Scientist: How does a small helical protein grip a surface that mixes exposed hydrophobic side chains, charges and bare backbone? The target is the tRNA threonylcarbamoyladenosine biosynthesis protein TsaE from Oscillospiraceae, and the binder has 67 residues.

Target: MLRIETNSPEETRKAGKDFSKTLSPGAILALSGDLGCGKTEFVKGAADCFGGGDMVTSPTFALVNEYPGTVPVYHFDVYRLENPDPALCDWMDDYLFGDGICLIEWADNVRAVLPENTIWIYFKKDPARGENFREIIIC

Starting binder: SLLAVAARYEDEDLEIRNLAKNLRTVQRILAKVRAYEDPDPAQVAELEGDVAYLRRELRERIEAFEQ

Predicted complex (target, then binder):
Amino acid sequence: MLRIETNSPEETRKAGKDFSKTLSPGAILALSGDLGCGKTEFVKGAADCFGGGDMVTSPTFALVNEYPGTVPVYHFDVYRLENPDPALCDWMDDYLFGDGICLIEWADNVRAVLPENTIWIYFKKDPARGENFREIIIC
Amino acid sequence: SLLAVAARYEDEDLEIRNLAKNLRTVQRILAKVRAYEDPDPAQVAELEGDVAYLRRELRERIEAFEQ
Repeated sequence: MLRIETNSPEETRKAGKDFSKTLSPGAILALSGDLGCGKTEFVKGAADCFGGGDMVTSPTFALVNEYPGTVPVYHFDVYRLENPDPALCDWMDDYLFGDGICLIEWADNVRAVLPENTIWIYFKKDPARGENFREIIIC
Repeated sequence: SLLAVAARYEDEDLEIRNLAKNLRTVQRILAKVRAYEDPDPAQVAELEGDVAYLRRELRERIEAFEQ
């Protein structure tokens, strides 16, 4: 368990980059937290590690975006897949068992289909610590 | 077809590539939901809207890329 505190979007992006340096191709990161808790900034940092960070956008109505780089980054947003029939999630297997880095926003929605070796990352705000404060817990 | 046209440009434009991949994925999900014994009409309608949205975005991106 690793605990990180950040006080700006730039620090959260750096945390994503620094952590991603420790990853091997095929790693799966499940990002859990409410809207605005820093998940997408962390994804930008992870993609920065492999050269694609400036291309990162939130996939509105999209299920997955690929960002090219030295290792491809697969950025999922599964917000719309709340409590899915597992048969409706089999499209994810090509990415989950592939050679890229998977970053999955709203991953709680698909916990049942994620492999046991998935790295869970929890993002929290704390207004008492400041508007830009974020706590990031990597399990 | 739209996806056949998109295939010509997927190696040249990342946005076309991602839109085309997501369109194919949503179409597969819709086909599975329609194959249920008693498909939920609200779920079908939502997925049909997603397909229509992605098709429109993909068409617009291809037109912009070709200019």

Colleague: The structures and every shift in binding are computed, with no measurement to confirm them. Each candidate is compared with the parent, the best design so far.

Scientist: What about E46->A + L54->I, in the binder's third helix? E46 forms a salt bridge with target R80, and L54 grazes target F61.

Colleague: The score is level, so the parent stays. A46 hardly reaches R80 and I54 has no steady partner, suggesting that bridge is dispensable.

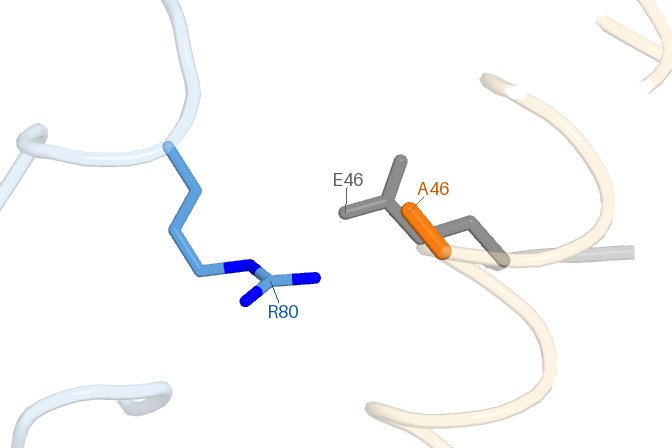
E46->A beside target R80, with the old side chain gray, the new one orange and the target blue. Dashes in these pictures mark polar contacts in a single prediction; the text goes by what most predictions agree on, which may be fewer bonds.

Scientist: And K32->Y + D50->E + Y53->W? K32, in the second helix, meets target D90, L88 and the A87 backbone. D50 pairs with target R80, and Y53 rests on target F61.

Colleague: Inferior by the score, with no reliable placement of the binder. Losing the charge that complements D90 may matter, but the mutations can't be separated.

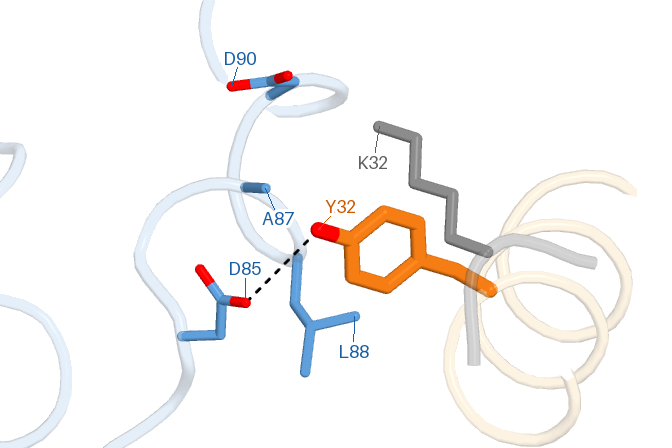
K32->Y with target D85, A87, L88 and D90.

Scientist: Take N22->W + I29->V + Y53->N. In the second helix, N22 hydrogen-bonds to the backbone of target L63 and V64, and I29 leans on target W91. Y53 covers target F61.

Colleague: This candidate scores as inferior. W22 spreads across target A62 to V64 and W91, bonding to the F61 backbone instead, while V29 and N53 largely lose contact. Contacts with target D85 and R80 also go, so the bulky ring may shift the binder.

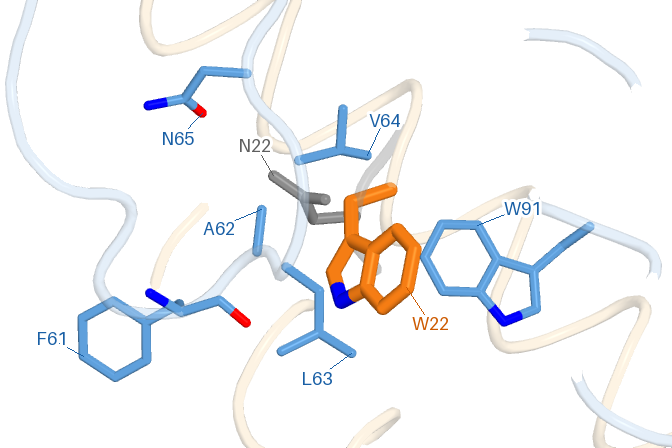
N22->W with target F61 to N65 and W91.

Scientist: How about N18->G + N22->A? N18 lies against target N65 and bonds to the E66 backbone, continuing N22's backbone contacts.

Colleague: Far inferior by the score, and the binding position is uncertain. Neither replacement has a side-chain amide, so the anchors to the target's strand edge are probably gone.

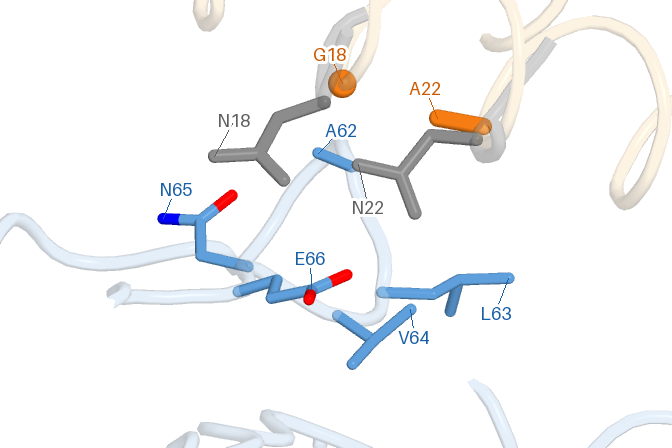
N18->G + N22->A with target A62 to E66.

Scientist: What of K21->E + K32->E? These lysines pair with target E66 and D90, respectively.

Colleague: By the score it is inferior, and no dependable complex emerges. Acids facing acids would be expected to repel.

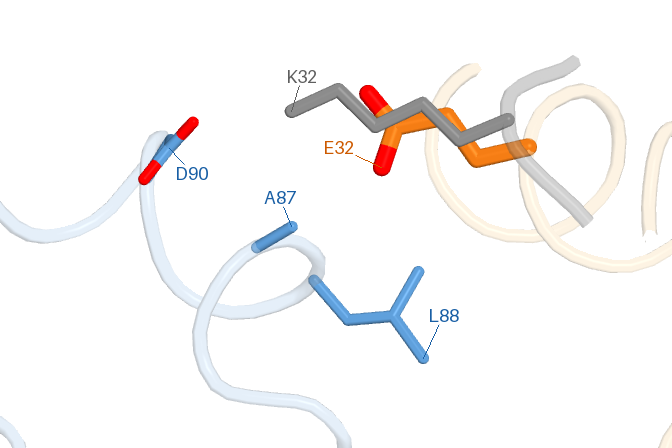
K32->E with target A87, L88 and D90.

Scientist: Consider L14->M + Y53->F. L14 nestles against target M55 and P68, and Y53 against target F61.

Colleague: The score ties, and the parent stands. M14 also reaches target Y67, and F53 keeps F61, so the hydroxyl appears unnecessary.

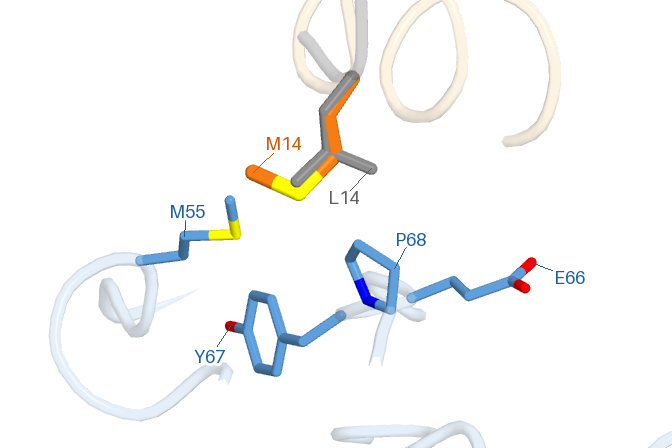
L14->M with target M55, E66, Y67 and P68.

Scientist: And I29->V + K32->Y, at the contacts with target W91 and D90?

Colleague: The score rates it far inferior, without a trustworthy arrangement. Trimming a hydrophobic contact while removing a salt bridge plausibly weakens neighboring holds together.

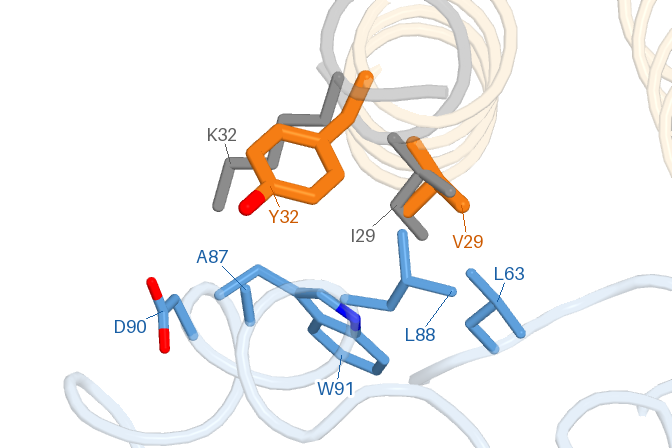
I29->V + K32->Y with target L63, A87, L88, D90 and W91.

Scientist: What about R17->K + Y36->F + D50->Q? R17 pairs with target E66, the loop residue Y36 bonds to target D85, and D50 pairs with target R80.

Colleague: About even by the score, so nothing carries forward. K17 and Q50 make only glancing contacts, while F36 settles on target L88. The original polar links look nonessential, though new packing may compensate.

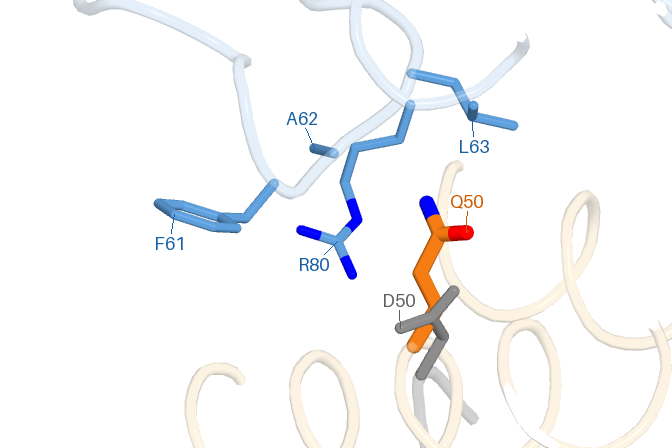
D50->Q with target F61, A62, L63 and R80.

Scientist: Take R17->H + E46->K, changing the salt bridges to target E66 and R80.

Colleague: Superior by the score, it becomes the parent. H17 hydrogen-bonds to E66, and binder K21 now packs against that glutamate too. K46 bonds to the R80 backbone but brings like charges together, so the contacts don't clearly explain the gain.

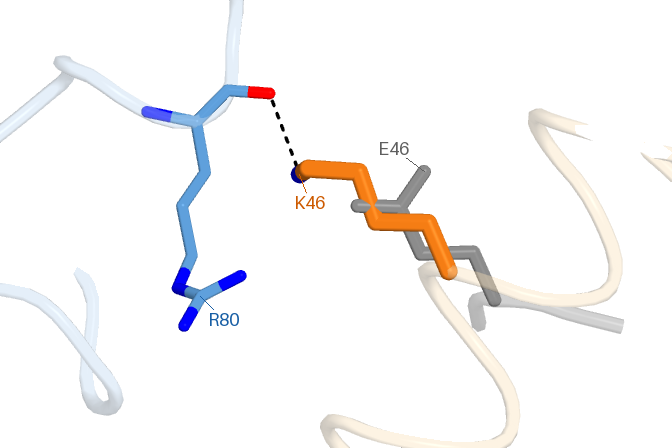
E46->K beside target R80.

Scientist: How does I29->V + Y36->L + D50->E fare? Their partners are target W91, D85 and R80, respectively.

Colleague: It scores as far inferior. V29 and E50 keep their partners, but L36 has none, and binder N22 loses some contact with target A62 and V64. Small losses may add up, though the contacts hardly explain so large a drop.

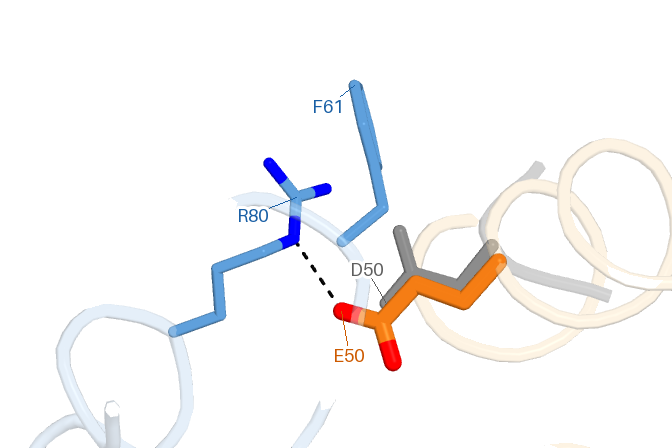
D50->E with target F61 and R80.

Scientist: And Y9->D + K21->R? Y9, in the first helix, has no steady target contact. K21 pairs with target E66 and touches Y95.

Colleague: This one is superior by the score and takes over as parent. R21 keeps E66, hydrogen-bonds to Y95 and packs on target V64, while binder R28 gains a bridge to target D90. Arginine's broad, branched tip may serve several partners at once, although D9, still out of contact, could contribute.

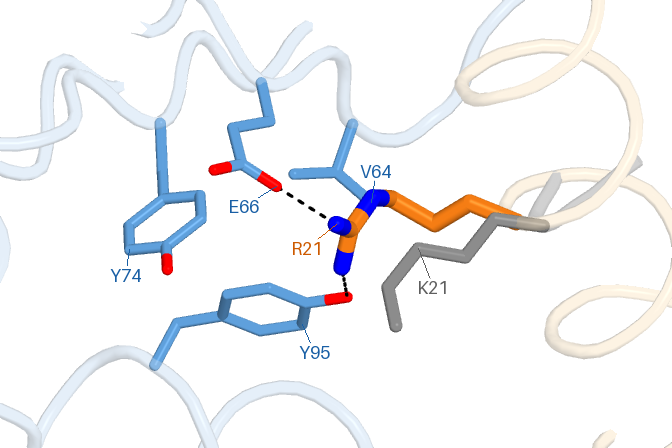
K21->R with target V64, E66, Y74 and Y95.

Scientist: Consider L14->W + N22->D + I29->S. L14 touches target M55 and P68, N22 bonds to target N65 and nearby backbone, and I29 meets target W91.

Colleague: Far inferior by the score, with the docking unresolved. Aspartate can't donate hydrogen bonds as asparagine does, serine offers little hydrophobic surface, and tryptophan may crowd. Any could be responsible.

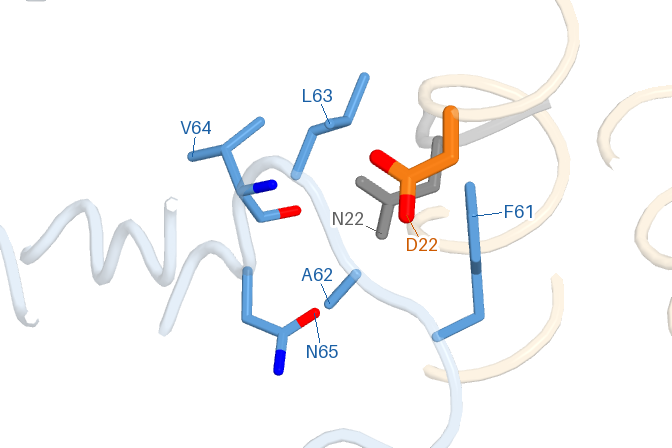
N22->D with target F61 to N65.

Scientist: What of K32->N + V33->H + K46->L? K32 engages target A87, L88 and D90, V33 touches target L88, and K46 sits near target R80.

Colleague: The score puts it far inferior to the parent. N32 keeps just a hydrogen bond to D90, H33 still meets L88, and L46 loses contact. A lost charge pair and a polar ring against leucine are plausible costs.

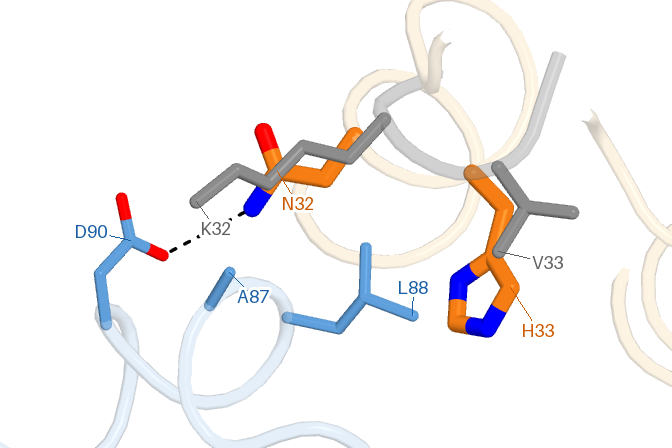
K32->N + V33->H with target A87, L88 and D90.

Scientist: How about E12->Q + T25->V + K32->R? E12 has no steady partner, T25 touches target L63 and W91, and K32 spans target A87, L88 and D90.

Colleague: It is superior by the score, and all three mutations enter the parent. V25 packs on W91, R32 retains only the D90 bridge, and binder V26 shifts from L63 to target F61. Q12 stays out of contact. Swapping a hydroxyl for a methyl beside tryptophan may help, but nothing isolates it.

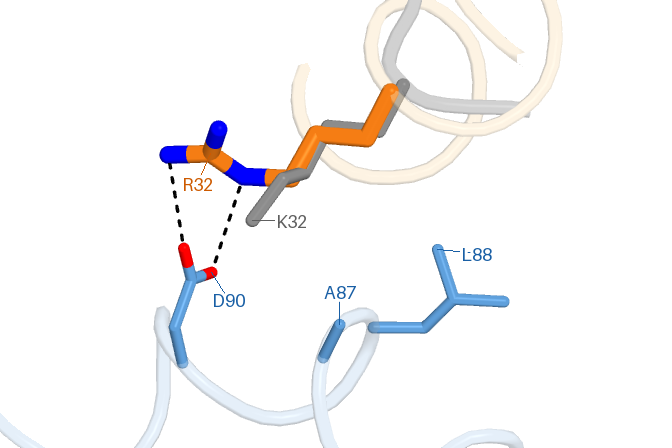
K32->R with target A87, L88 and D90.

Scientist: Take N18->V + Q43->E + D50->E. N18 bonds to the target's E66 backbone, Q43 skims target L88, and D50 contacts target F61 and R80.

Colleague: By the score, far inferior, with no credible binding geometry. Valine can't replace the amide's hydrogen bond, though D50->E also recurs in inferior candidates.

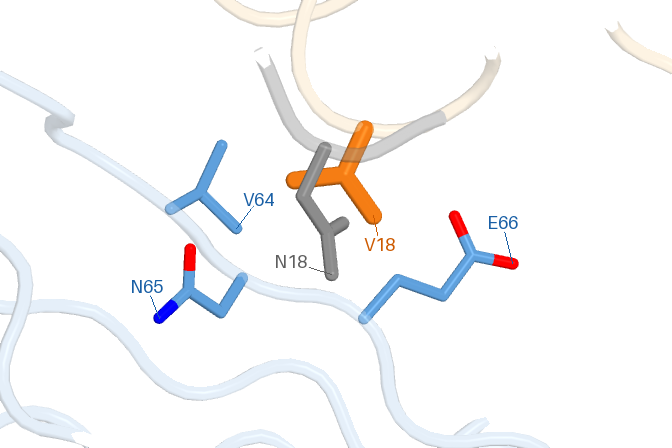
N18->V with target V64, N65 and E66.

Scientist: And N18->L + N22->I, at the residues bonding along target L63 to E66?

Colleague: The candidate is far inferior by the score, and its placement is doubtful. These side chains keep roughly asparagine's size, so hydrogen bonding is probably what's missing.

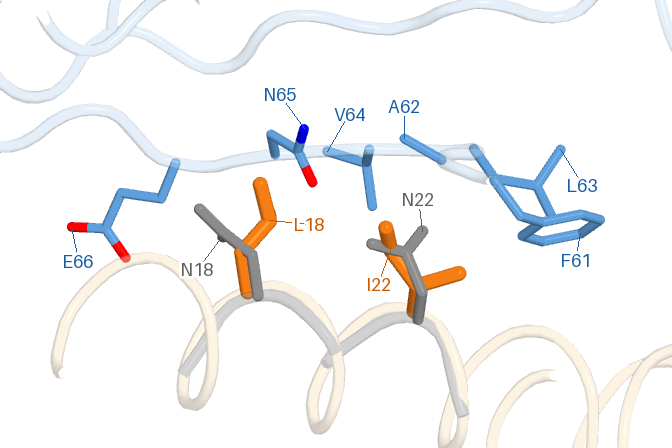
N18->L + N22->I laid onto the parent's pose, with target F61 to E66.

Scientist: What about K46->E + E57->Q? K46 faces the like charge of target R80, and E57 has no steady partner.

Colleague: The score is essentially unchanged, so the parent remains. E46 restores the salt bridge, and Q57 stays unengaged. Charge at 46 seems to matter little, hinting that H17 supplied the earlier gain.

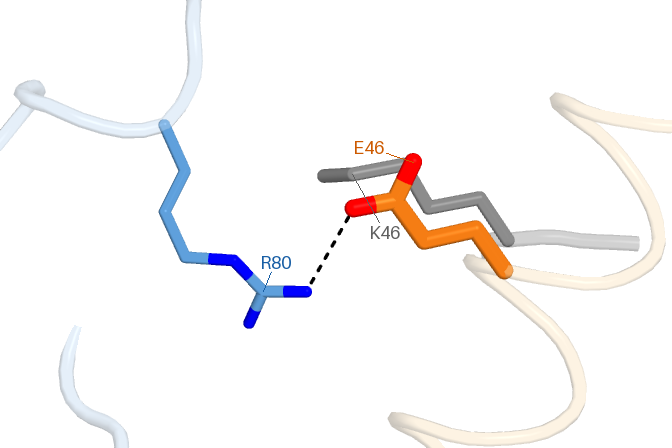
K46->E beside target R80.

Scientist: Consider I29->L + Q43->N + Y53->H. These touch target W91, L88 (faintly) and F61, respectively.

Colleague: That scores as inferior. L29 reaches both L88 and W91, and H53 keeps F61, but N43 is unengaged and binder V26 loses F61. Looser hydrophobic packing around that ring may be the cost.

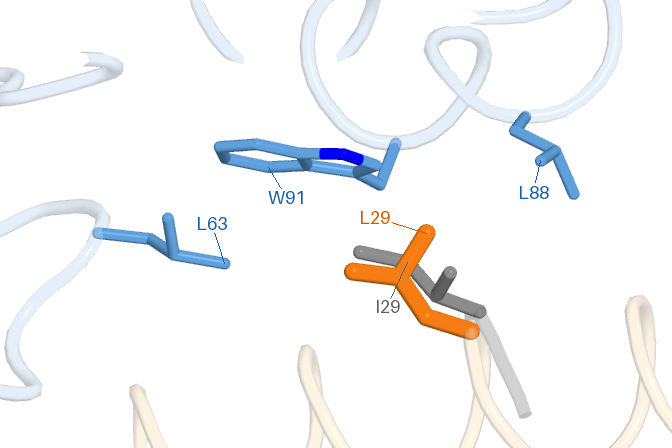
I29->L with target L63, L88 and W91.

Scientist: Which design is best overall?

Colleague: The one carrying Y9->D + E12->Q + R17->H + K21->R + T25->V + K32->R + E46->K. It is far superior to the start by the score, with a confidently predicted interface.

Final binder: SLLAVAARDEDQDLEIHNLARNLRVVQRILARVRAYEDPDPAQVAKLEGDVAYLRRELRERIEAFEQ

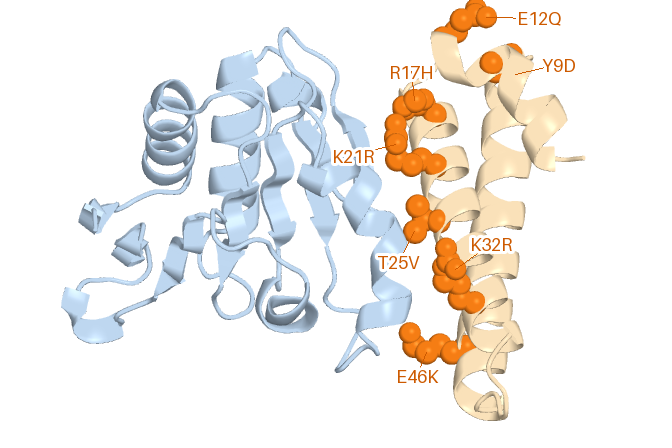
The final complex, with the target pale blue, the binder pale orange and the mutated side chains as orange spheres.

Scientist: So what does this target want?

Colleague: The predictions favor a binder whose second helix carries asparagines at 18 and 22, bonding to the target backbone from L63 to E66. They favor arginines at 21, 28 and 32 facing target E66, D90 and D94, with histidine at 17 also bonding to E66. Hydrophobic binder residues cover the rest: L14 on target M55 and P68, V25 and I29 on W91, V33 on L88, and V26 and tyrosine or phenylalanine at 53 on F61. Salt bridges to target R80 look optional.

Although the evidence comes from combined mutations, the predictions argue against replacing the asparagine pair, putting acids at 21 and 32, removing the positive charge at 32, shrinking I29, or lengthening D50 to glutamate.